Side-chain swaps in a nanobody against a Halorubrum Cdc6-like protein

The target is the cell division control protein 6-like protein of Halorubrum, and the sequence used here may be a single domain of it. All structures and binding effects below are computed rather than measured, so they may be mistaken.

Target sequence: MIDDHIERLRTLVQRGRLQNKIRDQTEHAQYILEAIATLAKEGELPARSKEIQTVYETVADAHGASPLTTLKSVQDRLSDLHMLGFLIRHEQNQGRSGGQYYEYELDLDPNIVVQTRKKIAEQTR

Starting nanobody (VHH): QLQLVESGGGLVQAGGSMRLSCAASRNIFSLLMGWHRQAPGKQRELVAKIVLAMTVYADSVKGRFTISRDNTKNTVYLQMNSLKVEDTAVYYCAALDPKTDQDYWGQGTQVTVSS

Computed backbone of the complex, before any changes:
Amino acid sequence: MIDDHIERLRTLVQRGRLQNKIRDQTEHAQYILEAIATLAKEGELPARSKEIQTVYETVADAHGASPLTTLKSVQDRLSDLHMLGFLIRHEQNQGRSGGQYYEYELDLDPNIVVQTRKKIAEQTR
Amino acid sequence: QLQLVESGGGLVQAGGSMRLSCAASRNIFSLLMGWHRQAPGKQRELVAKIVLAMTVYADSVKGRFTISRDNTKNTVYLQMNSLKVEDTAVYYCAALDPKTDQDYWGQGTQVTVSS
């Protein structure tokens, strides 16, 4: 069907745009995205910043990089990625004292993240 | 609580192979699992770690050791090939729960590599 072909073309264009958006991120923001995509593929989202930090540190180590050393640094990247449209952020409340925390989900196909990161890693070797 | 029990250690000649197992008392799917080792008079060092589908190895064991896991058996493995005398150590299984930041350790298994 022609309508099926048009829809497939729109999907390919969007995939290409997402791949370029990933390539435009800093190295460590890309590692954080890779960690979140890995969690997504394993059914472990939504996740808190601390859970993401643990997986991100392993991703950075696997690429031979030194991970960002503070939870705050990871949270700043998560906030940036959310603002850029990569992540869905869920606000959770802890009662009247006003304590809030965030959980994150990936707002794109996790395979796009993983495949883009694989291509980038291959090109920089 | 999580209990970890290592097995498979023993005596092996240099150049040989050995497989360590770490049986966990509950599901390990979302945990960071690792193998550490401590040689006499030295500090404990990371050998390999695995979380989800990602692995990291110490430089001294890359290409010789492989960490893997079987989530259906709640078991983590360390395949050690091309063993060297300097691999002689007590090997510990470890787990980190990323949700609670709680870590867990086994009692260790001795690996001795003779020349």
């Amino acid at each position: 069907m022609i309508d099926d072909h048009i829809e497939r073309l729109r999907t390919l264009v969007q995939r290409g745009r997402l791949q370029n958006k990933i390539r435009d991120q800093t190295e460590h923001a890309q590692y954080i995205l890779e960690a979140i995509a890995t969690l997504a593929k394993e059914g472990e989202l939504p996740a808190r910043s601390k859970e993401i930090q643990t997986v991100y540190e392993t991703v950075a180590d696997a690429h031979g990089a030194s991970p960002l050393t503070t939870l705050k640094s990871v949270q700043d990247r998560l906030s940036d990625l959310h603002m850029l449209g990569f992540l869905i952020r869920h606000e959770q409340n802890q009662g009247r004292s006003g304590g809030q925390y965030y959980e994150y989900e990936l707002d794109l196909d996790p395979n796009i993240v993983v495949q883009t990161r694989k291509k980038i890693a291959e090109q920089t070797r | 609580q999580l209990q970890l029990v290592e097995s498979g250690g023993g005596l092996v000649q240099a150049g040989g192979s050995m497989r360590l197992s770490c049986a966990a008392s509950r599901n390990i799917f979302s945990l960071l699992m690792g193998w550490h080792r401590q040689a006499p008079g030295k500090q404990r060092e990371l050998v390999a770690k695995i979380v989800l589908a990602m692995t990291v190895y110490a430089d001294s064991v890359k290409g010789r050791f492989t960490i893997s896991r079987d989530n259906t058996k709640n078991t983590v493995y360390l395949q050690m090939n091309s063993l060297k005398v300097e691999d002689t150590a007590v090997y510990y299984c470890a787990a980190l729960d990323p949700k609670t930041d709680q870590d867990y350790w086994g009692q260790g298994t001795q690996v001795t590599v003779s020349s």

Residues are numbered sequentially along each chain, not by an antibody scheme. The starting design sits on a mostly helical surface of the target. Its CDR2 supplies a nonpolar cluster: Val51 rests on target Thr58, Leu52 on Thr38, Leu39, Glu42 and Val55, Met54 on Thr38 and Val59, and Val56 on Asp61 and Ala62. Beside them, binder Lys49 forms a salt bridge with target Asp61.

From CDR1, Phe29 lies against target Glu42 and Glu44, and Leu32 against Thr54. From CDR3, Pro98 also meets target Thr54, Lys99 lies along Glu51, and Asp101 forms a salt bridge with Lys50. Each mutant is made from the best design so far and compared with it.

1. Introducing Pro98His is predicted to lower binding to the target. The binder's proline rests on target Thr54, whereas the histidine cannot be placed reliably, so its contacts offer no explanation. Proline is compact and restricts the backbone, and CDR3 may depend on either property. Pro98 stays.

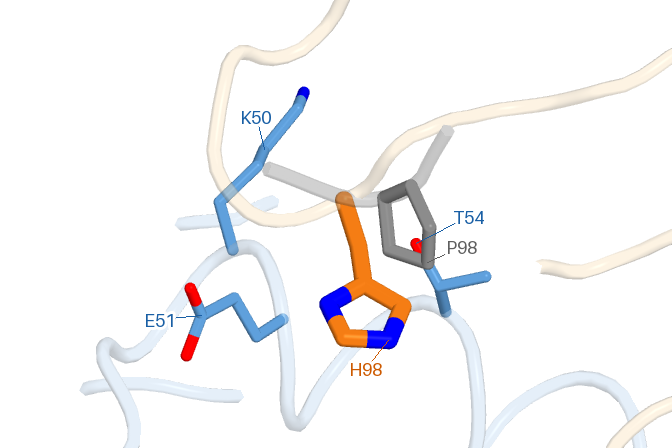
Pro98His near target Lys50, Glu51 and Thr54, with the old side chain in gray, the new one in orange and the target's residues in blue. Only one of the repeated predictions is pictured each time, with dashes for its possible hydrogen bonds; the text goes by what most predictions agree on, which may be fewer bonds.

2. Following Lys49Tyr, the nanobody is expected to bind more weakly. The swap removes the positive charge that pairs this CDR2 position with target Asp61. Where the tyrosine settles is uncertain, but a neutral ring cannot make a salt bridge, which is the likely cost. Lys49 is retained.

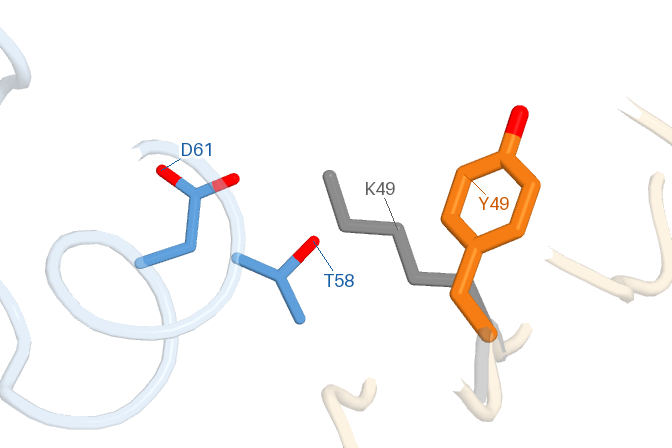
Lys49Tyr near target Thr58 and Asp61, with the mutant laid onto the earlier design's pose.

3. In the Met54Val mutant, the modelled interaction is greatly strengthened. Methionine reaches from CDR2 to target Thr38 and Val59, while valine keeps Val59 and trades Thr38 for Thr58. Elsewhere, binder Val51 gains contact with target Val55, and binder Lys99 forms a salt bridge with Glu51. The short, branched side chain may let the nanobody settle more snugly on the helix, and it has less flexibility to give up than methionine. This mutant becomes the best design so far.

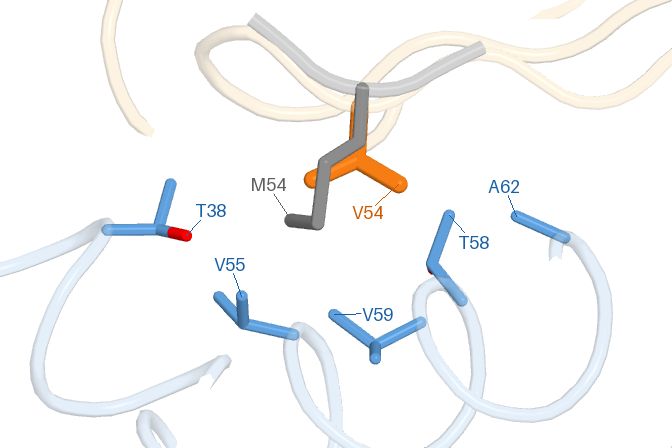
Met54Val with target Thr38, Val55, Thr58, Val59 and Ala62.

4. Introducing Ala53Asp is predicted to leave binding about the same. This CDR2 alanine only grazes target Thr38 and Glu42, and aspartate puts a negative charge near that of Glu42. Like charges repel, but so loosely engaged a position may leave room for water to screen them. With nothing gained, Ala53 stays.

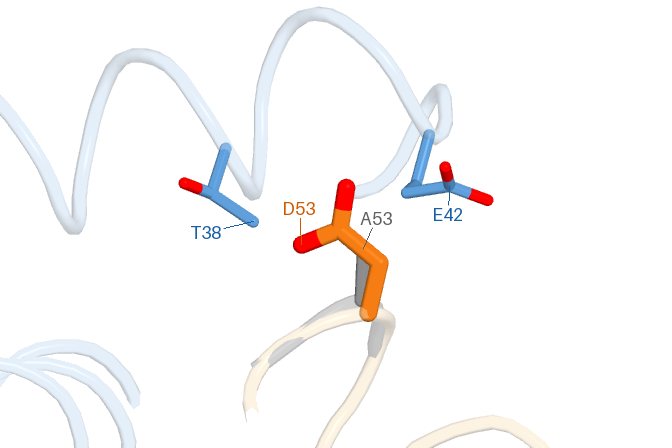
Ala53Asp beside target Thr38 and Glu42.

5. Following Asp101Tyr, predicted binding is much weaker. The CDR3 aspartate forms a salt bridge with target Lys50, while tyrosine makes a hydrogen bond to target Gln53 instead. The cost could come from losing the charge, from fitting a bulky ring into the loop, or from both. A new hydrogen bond does not by itself make a better interface, and the swap is dropped.

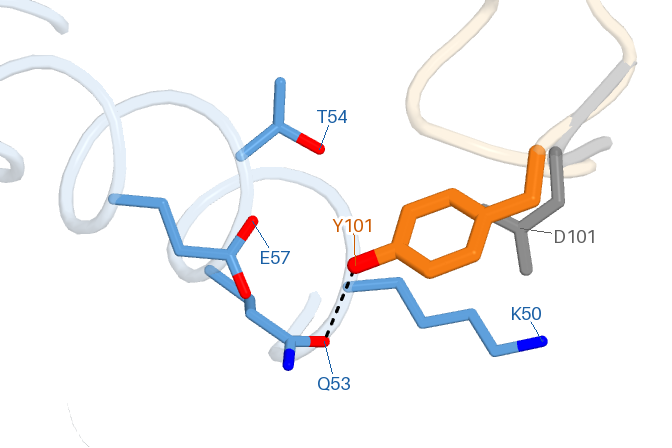
Asp101Tyr with target Lys50, Gln53, Thr54 and Glu57.

6. In the Lys49Asn mutant, the computed interaction is greatly weakened. The salt bridge to target Asp61 is lost, and the asparagine has no well-defined placement. A large aromatic residue and a small polar one have now both fallen short here, which suggests that lysine's charge and reach are what count. The binder keeps Lys49.

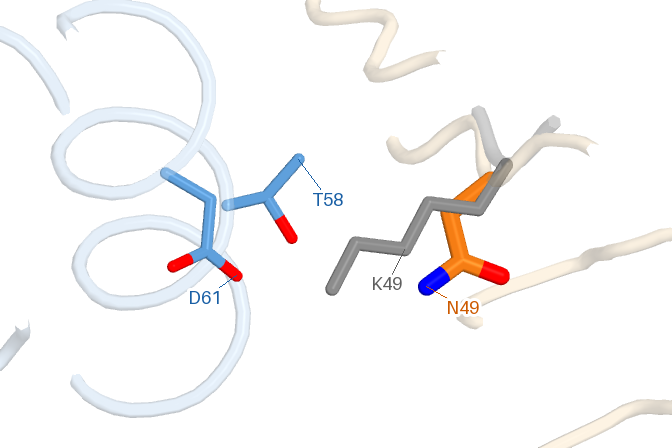
Lys49Asn near target Thr58 and Asp61.

7. Introducing Lys99Arg is expected to leave binding intact. Both side chains extend from CDR3 to lie against target Glu51 and form a salt bridge with it. Each is long and positively charged, and the shape of the charged tip seems to matter little. Lys99 remains, since arginine offers no clear advantage.

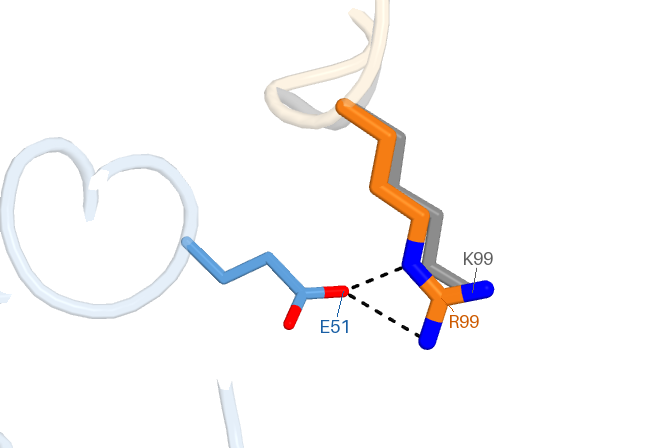
Lys99Arg beside target Glu51.

8. Following Phe29His, the nanobody is predicted to bind more strongly. Phenylalanine sets a nonpolar CDR1 ring against the acidic target residues Glu42 and Glu44. Histidine still leans on Glu44 and adds a hydrogen bond to the backbone of Glu42. A ring with polar nitrogens probably suits this patch better than one that can only pack. His29 is carried forward alongside Val54.

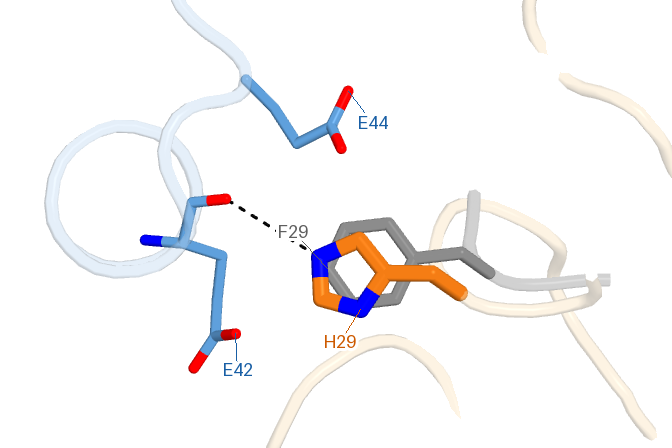
Phe29His with target Glu42 and Glu44.

9. In the Lys99Asn mutant, the modelled interaction is weakened. In the best design so far, the lysine lies against target Glu51, though without a distinct salt bridge. Asparagine keeps that contact and adds a hydrogen bond to Glu51, while binder Asp101 stops packing against target Lys50. A neutral hydrogen bond may be a poor substitute for a positive charge near the glutamate, and the lost packing could add to the cost. Lys99 stays.

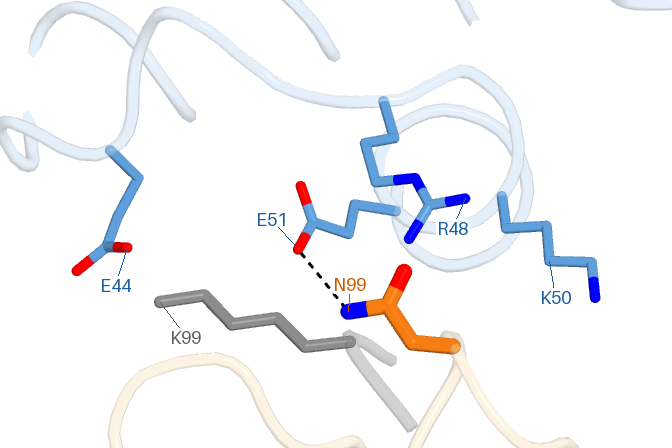
Lys99Asn with target Glu44, Arg48, Lys50 and Glu51.

10. Introducing Leu96Tyr is predicted to raise binding. The CDR3 leucine hardly reaches target Thr54, whereas the longer tyrosine rests against it. Contacts around target Lys50 also change: binder Pro98 now touches it, while binder Asp101 loses both its packing and its salt bridge there. Fuller coverage of the helix apparently outweighs that loss, which also suggests that the broken bridge may not be the whole explanation for Asp101Tyr. Tyr96 joins the best design so far.

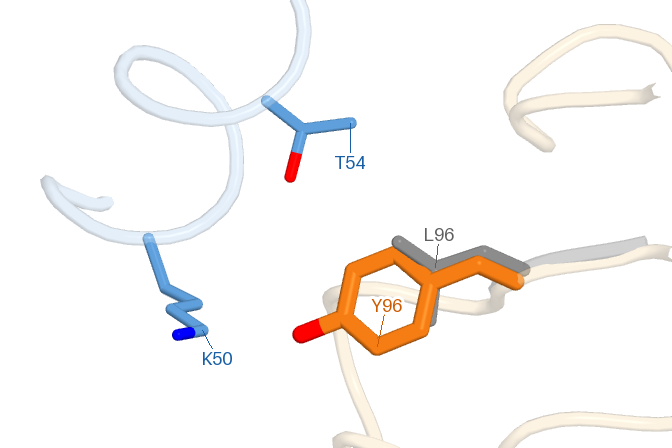
Leu96Tyr with target Lys50 and Thr54.

11. Following Lys99Glu, the nanobody is expected to bind more weakly. Glutamate lies against target Glu51 as lysine does, but it brings two negative charges together. Since arginine is tolerated here and neutral asparagine also lowers predicted binding, the simplest reading is that the position favors a positive charge. The swap is not kept.

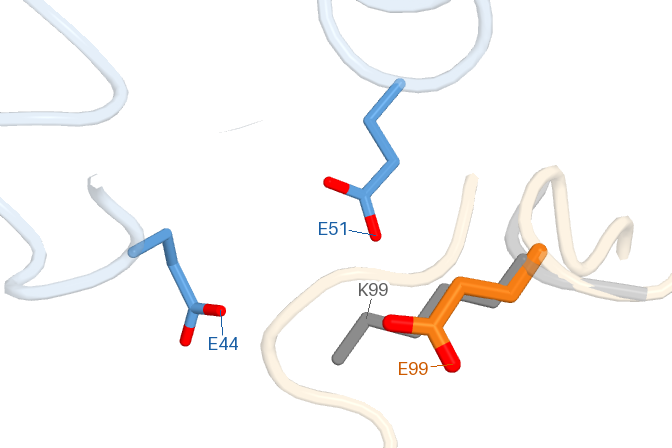
Lys99Glu near target Glu44 and Glu51.

12. In the Val56Ile mutant, the predicted interaction is greatly weakened. This CDR2 valine fits against target Thr58, Asp61 and Ala62. Isoleucine, although larger by a methylene group, keeps only Asp61 and Ala62. The extra bulk may disturb a close fit on the helix, though the modest change in contacts does not fully explain so large a drop. Val56 is retained.

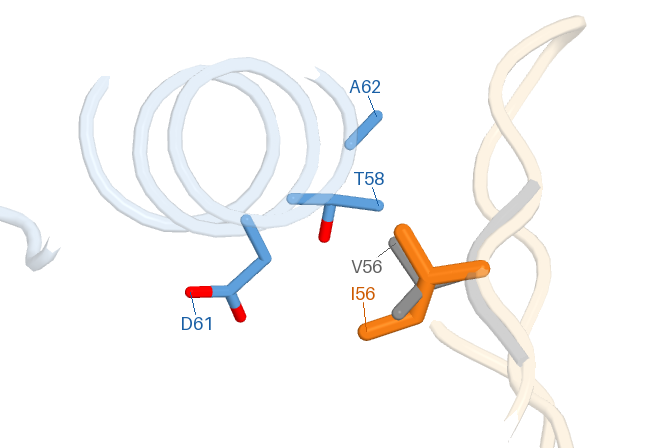
Val56Ile with target Thr58, Asp61 and Ala62.

13. Introducing His29Arg leaves computed binding about where it is. In the best design so far, the histidine touches target Glu42 and Glu44, with its hydrogen bond now going to Glu44. Arginine bonds to the backbone of Glu42, lies against Glu44 and forms a salt bridge with it. The added charge pair may be offset by the cost of ordering a long side chain and shedding its water. Either polar residue seems to serve, and His29 stays.

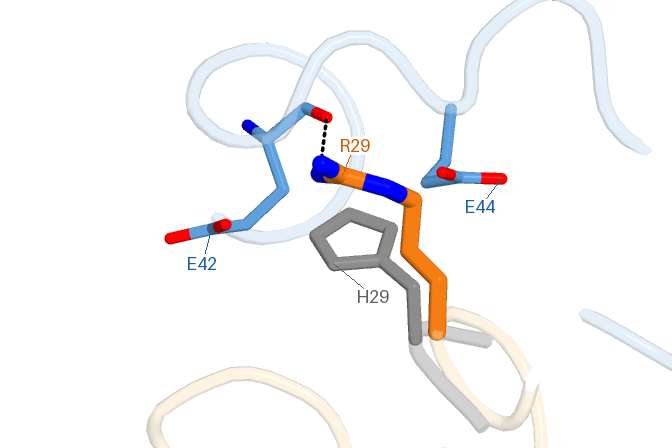
His29Arg beside target Glu42 and Glu44.

14. Following Pro98Gly, the nanobody is predicted to bind more weakly. By this point the proline ring contacts target Lys50, Glu51 and Thr54, while glycine only brushes Lys50 and Thr54. Removing the ring takes away packing surface and probably loosens CDR3, and this swap cannot separate the two effects. The proline is kept.

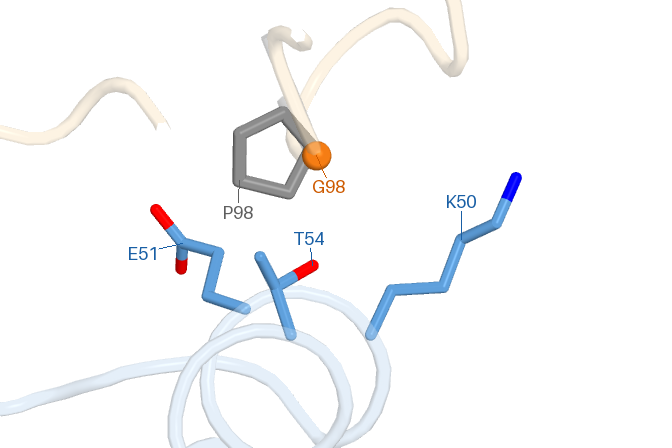
Pro98Gly with target Lys50, Glu51 and Thr54.

15. In the Ser30Gly mutant, the modelled interaction is preserved. The CDR1 serine makes only glancing contact with target Glu44, and glycine makes no lasting contact at all. The side chain appears to contribute little, so there is little to lose by removing it. With no gain either, Ser30 remains.

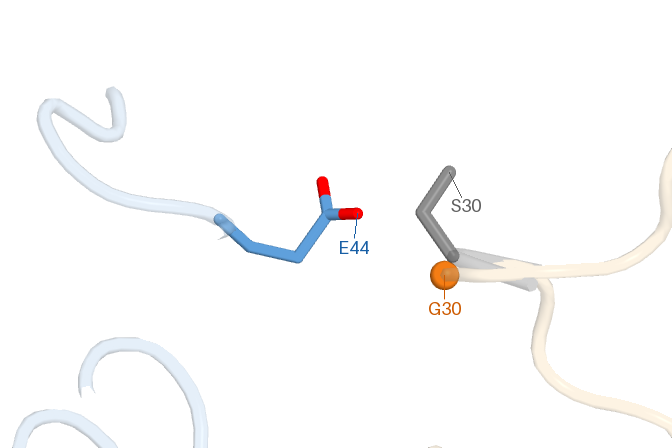
Ser30Gly near target Glu44.

16. Introducing Pro98Lys is predicted to lower binding sharply. Lysine keeps the proline's contact with target Glu51 but gives up Lys50 and Thr54, and the neighboring binder Lys99 no longer lies against Glu51. A nearby acidic residue is evidently not enough to make a positive charge useful. Histidine, glycine and lysine all fare worse despite their different sizes, which points to proline's own shape and stiffness. Pro98 stays.

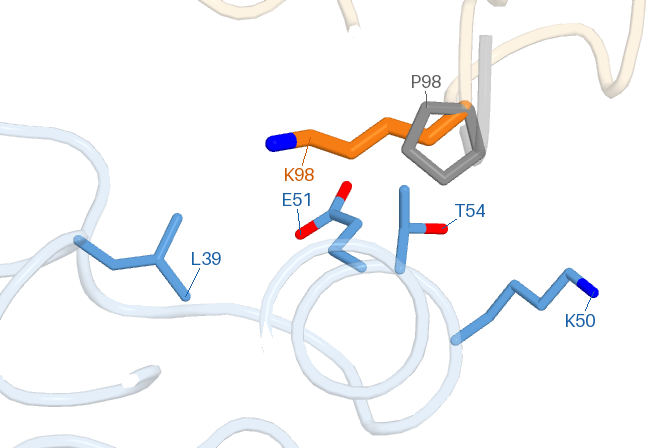
Pro98Lys with target Leu39, Lys50, Glu51 and Thr54.

The best design of the series is mutant 10, which carries Phe29His, Met54Val and Leu96Tyr. Its predicted binding is far better than that of the starting design, and its interface is modelled with confidence.

Final nanobody: QLQLVESGGGLVQAGGSMRLSCAASRNIHSLLMGWHRQAPGKQRELVAKIVLAVTVYADSVKGRFTISRDNTKNTVYLQMNSLKVEDTAVYYCAAYDPKTDQDYWGQGTQVTVSS

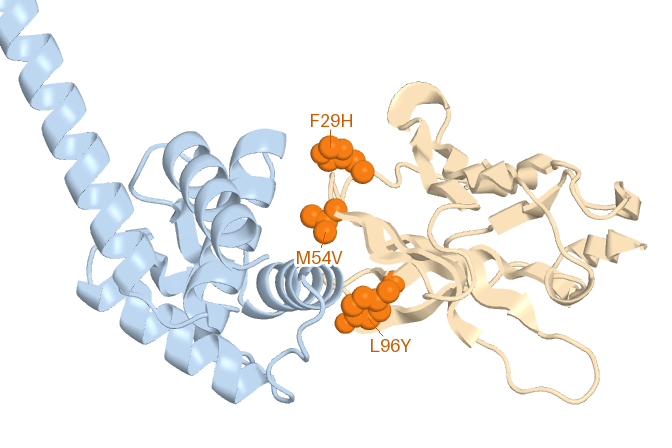
The whole final complex, with the target in pale blue, the binder in pale orange and the side chains that differ from the start as orange spheres.

Against this target, the predictions favor a closely fitted nonpolar CDR2. Binder Val51, Leu52, Val54 and Val56 cover the helical surface around target Thr38, Leu39, Val55, Thr58, Val59 and Ala62. Compact valine is strongly preferred to methionine at binder position 54 and to isoleucine at 56. Target Thr54 is covered by binder Leu32, an aromatic Tyr96 and a rigid Pro98. The case for binder Leu32, Val51 and Leu52 rests on modelled contacts alone, since no mutant varies them.

Around that core, the predictions favor side chains that complement the target's acidic residues: lysine at binder position 49 for Asp61, lysine or arginine at 99 for Glu51, and a hydrogen bond donor such as histidine or arginine at 29 for Glu42 and Glu44. Aspartate is preferred to tyrosine at binder position 101, even though its salt bridge is absent from the final model, while the lightly engaged positions 30 and 53 tolerate the swaps tried. The changes to avoid are longer side chains at binder positions 54 and 56, loss of the positive charge at 49 or 99, a bulky ring at 101, and replacement of the proline at 98.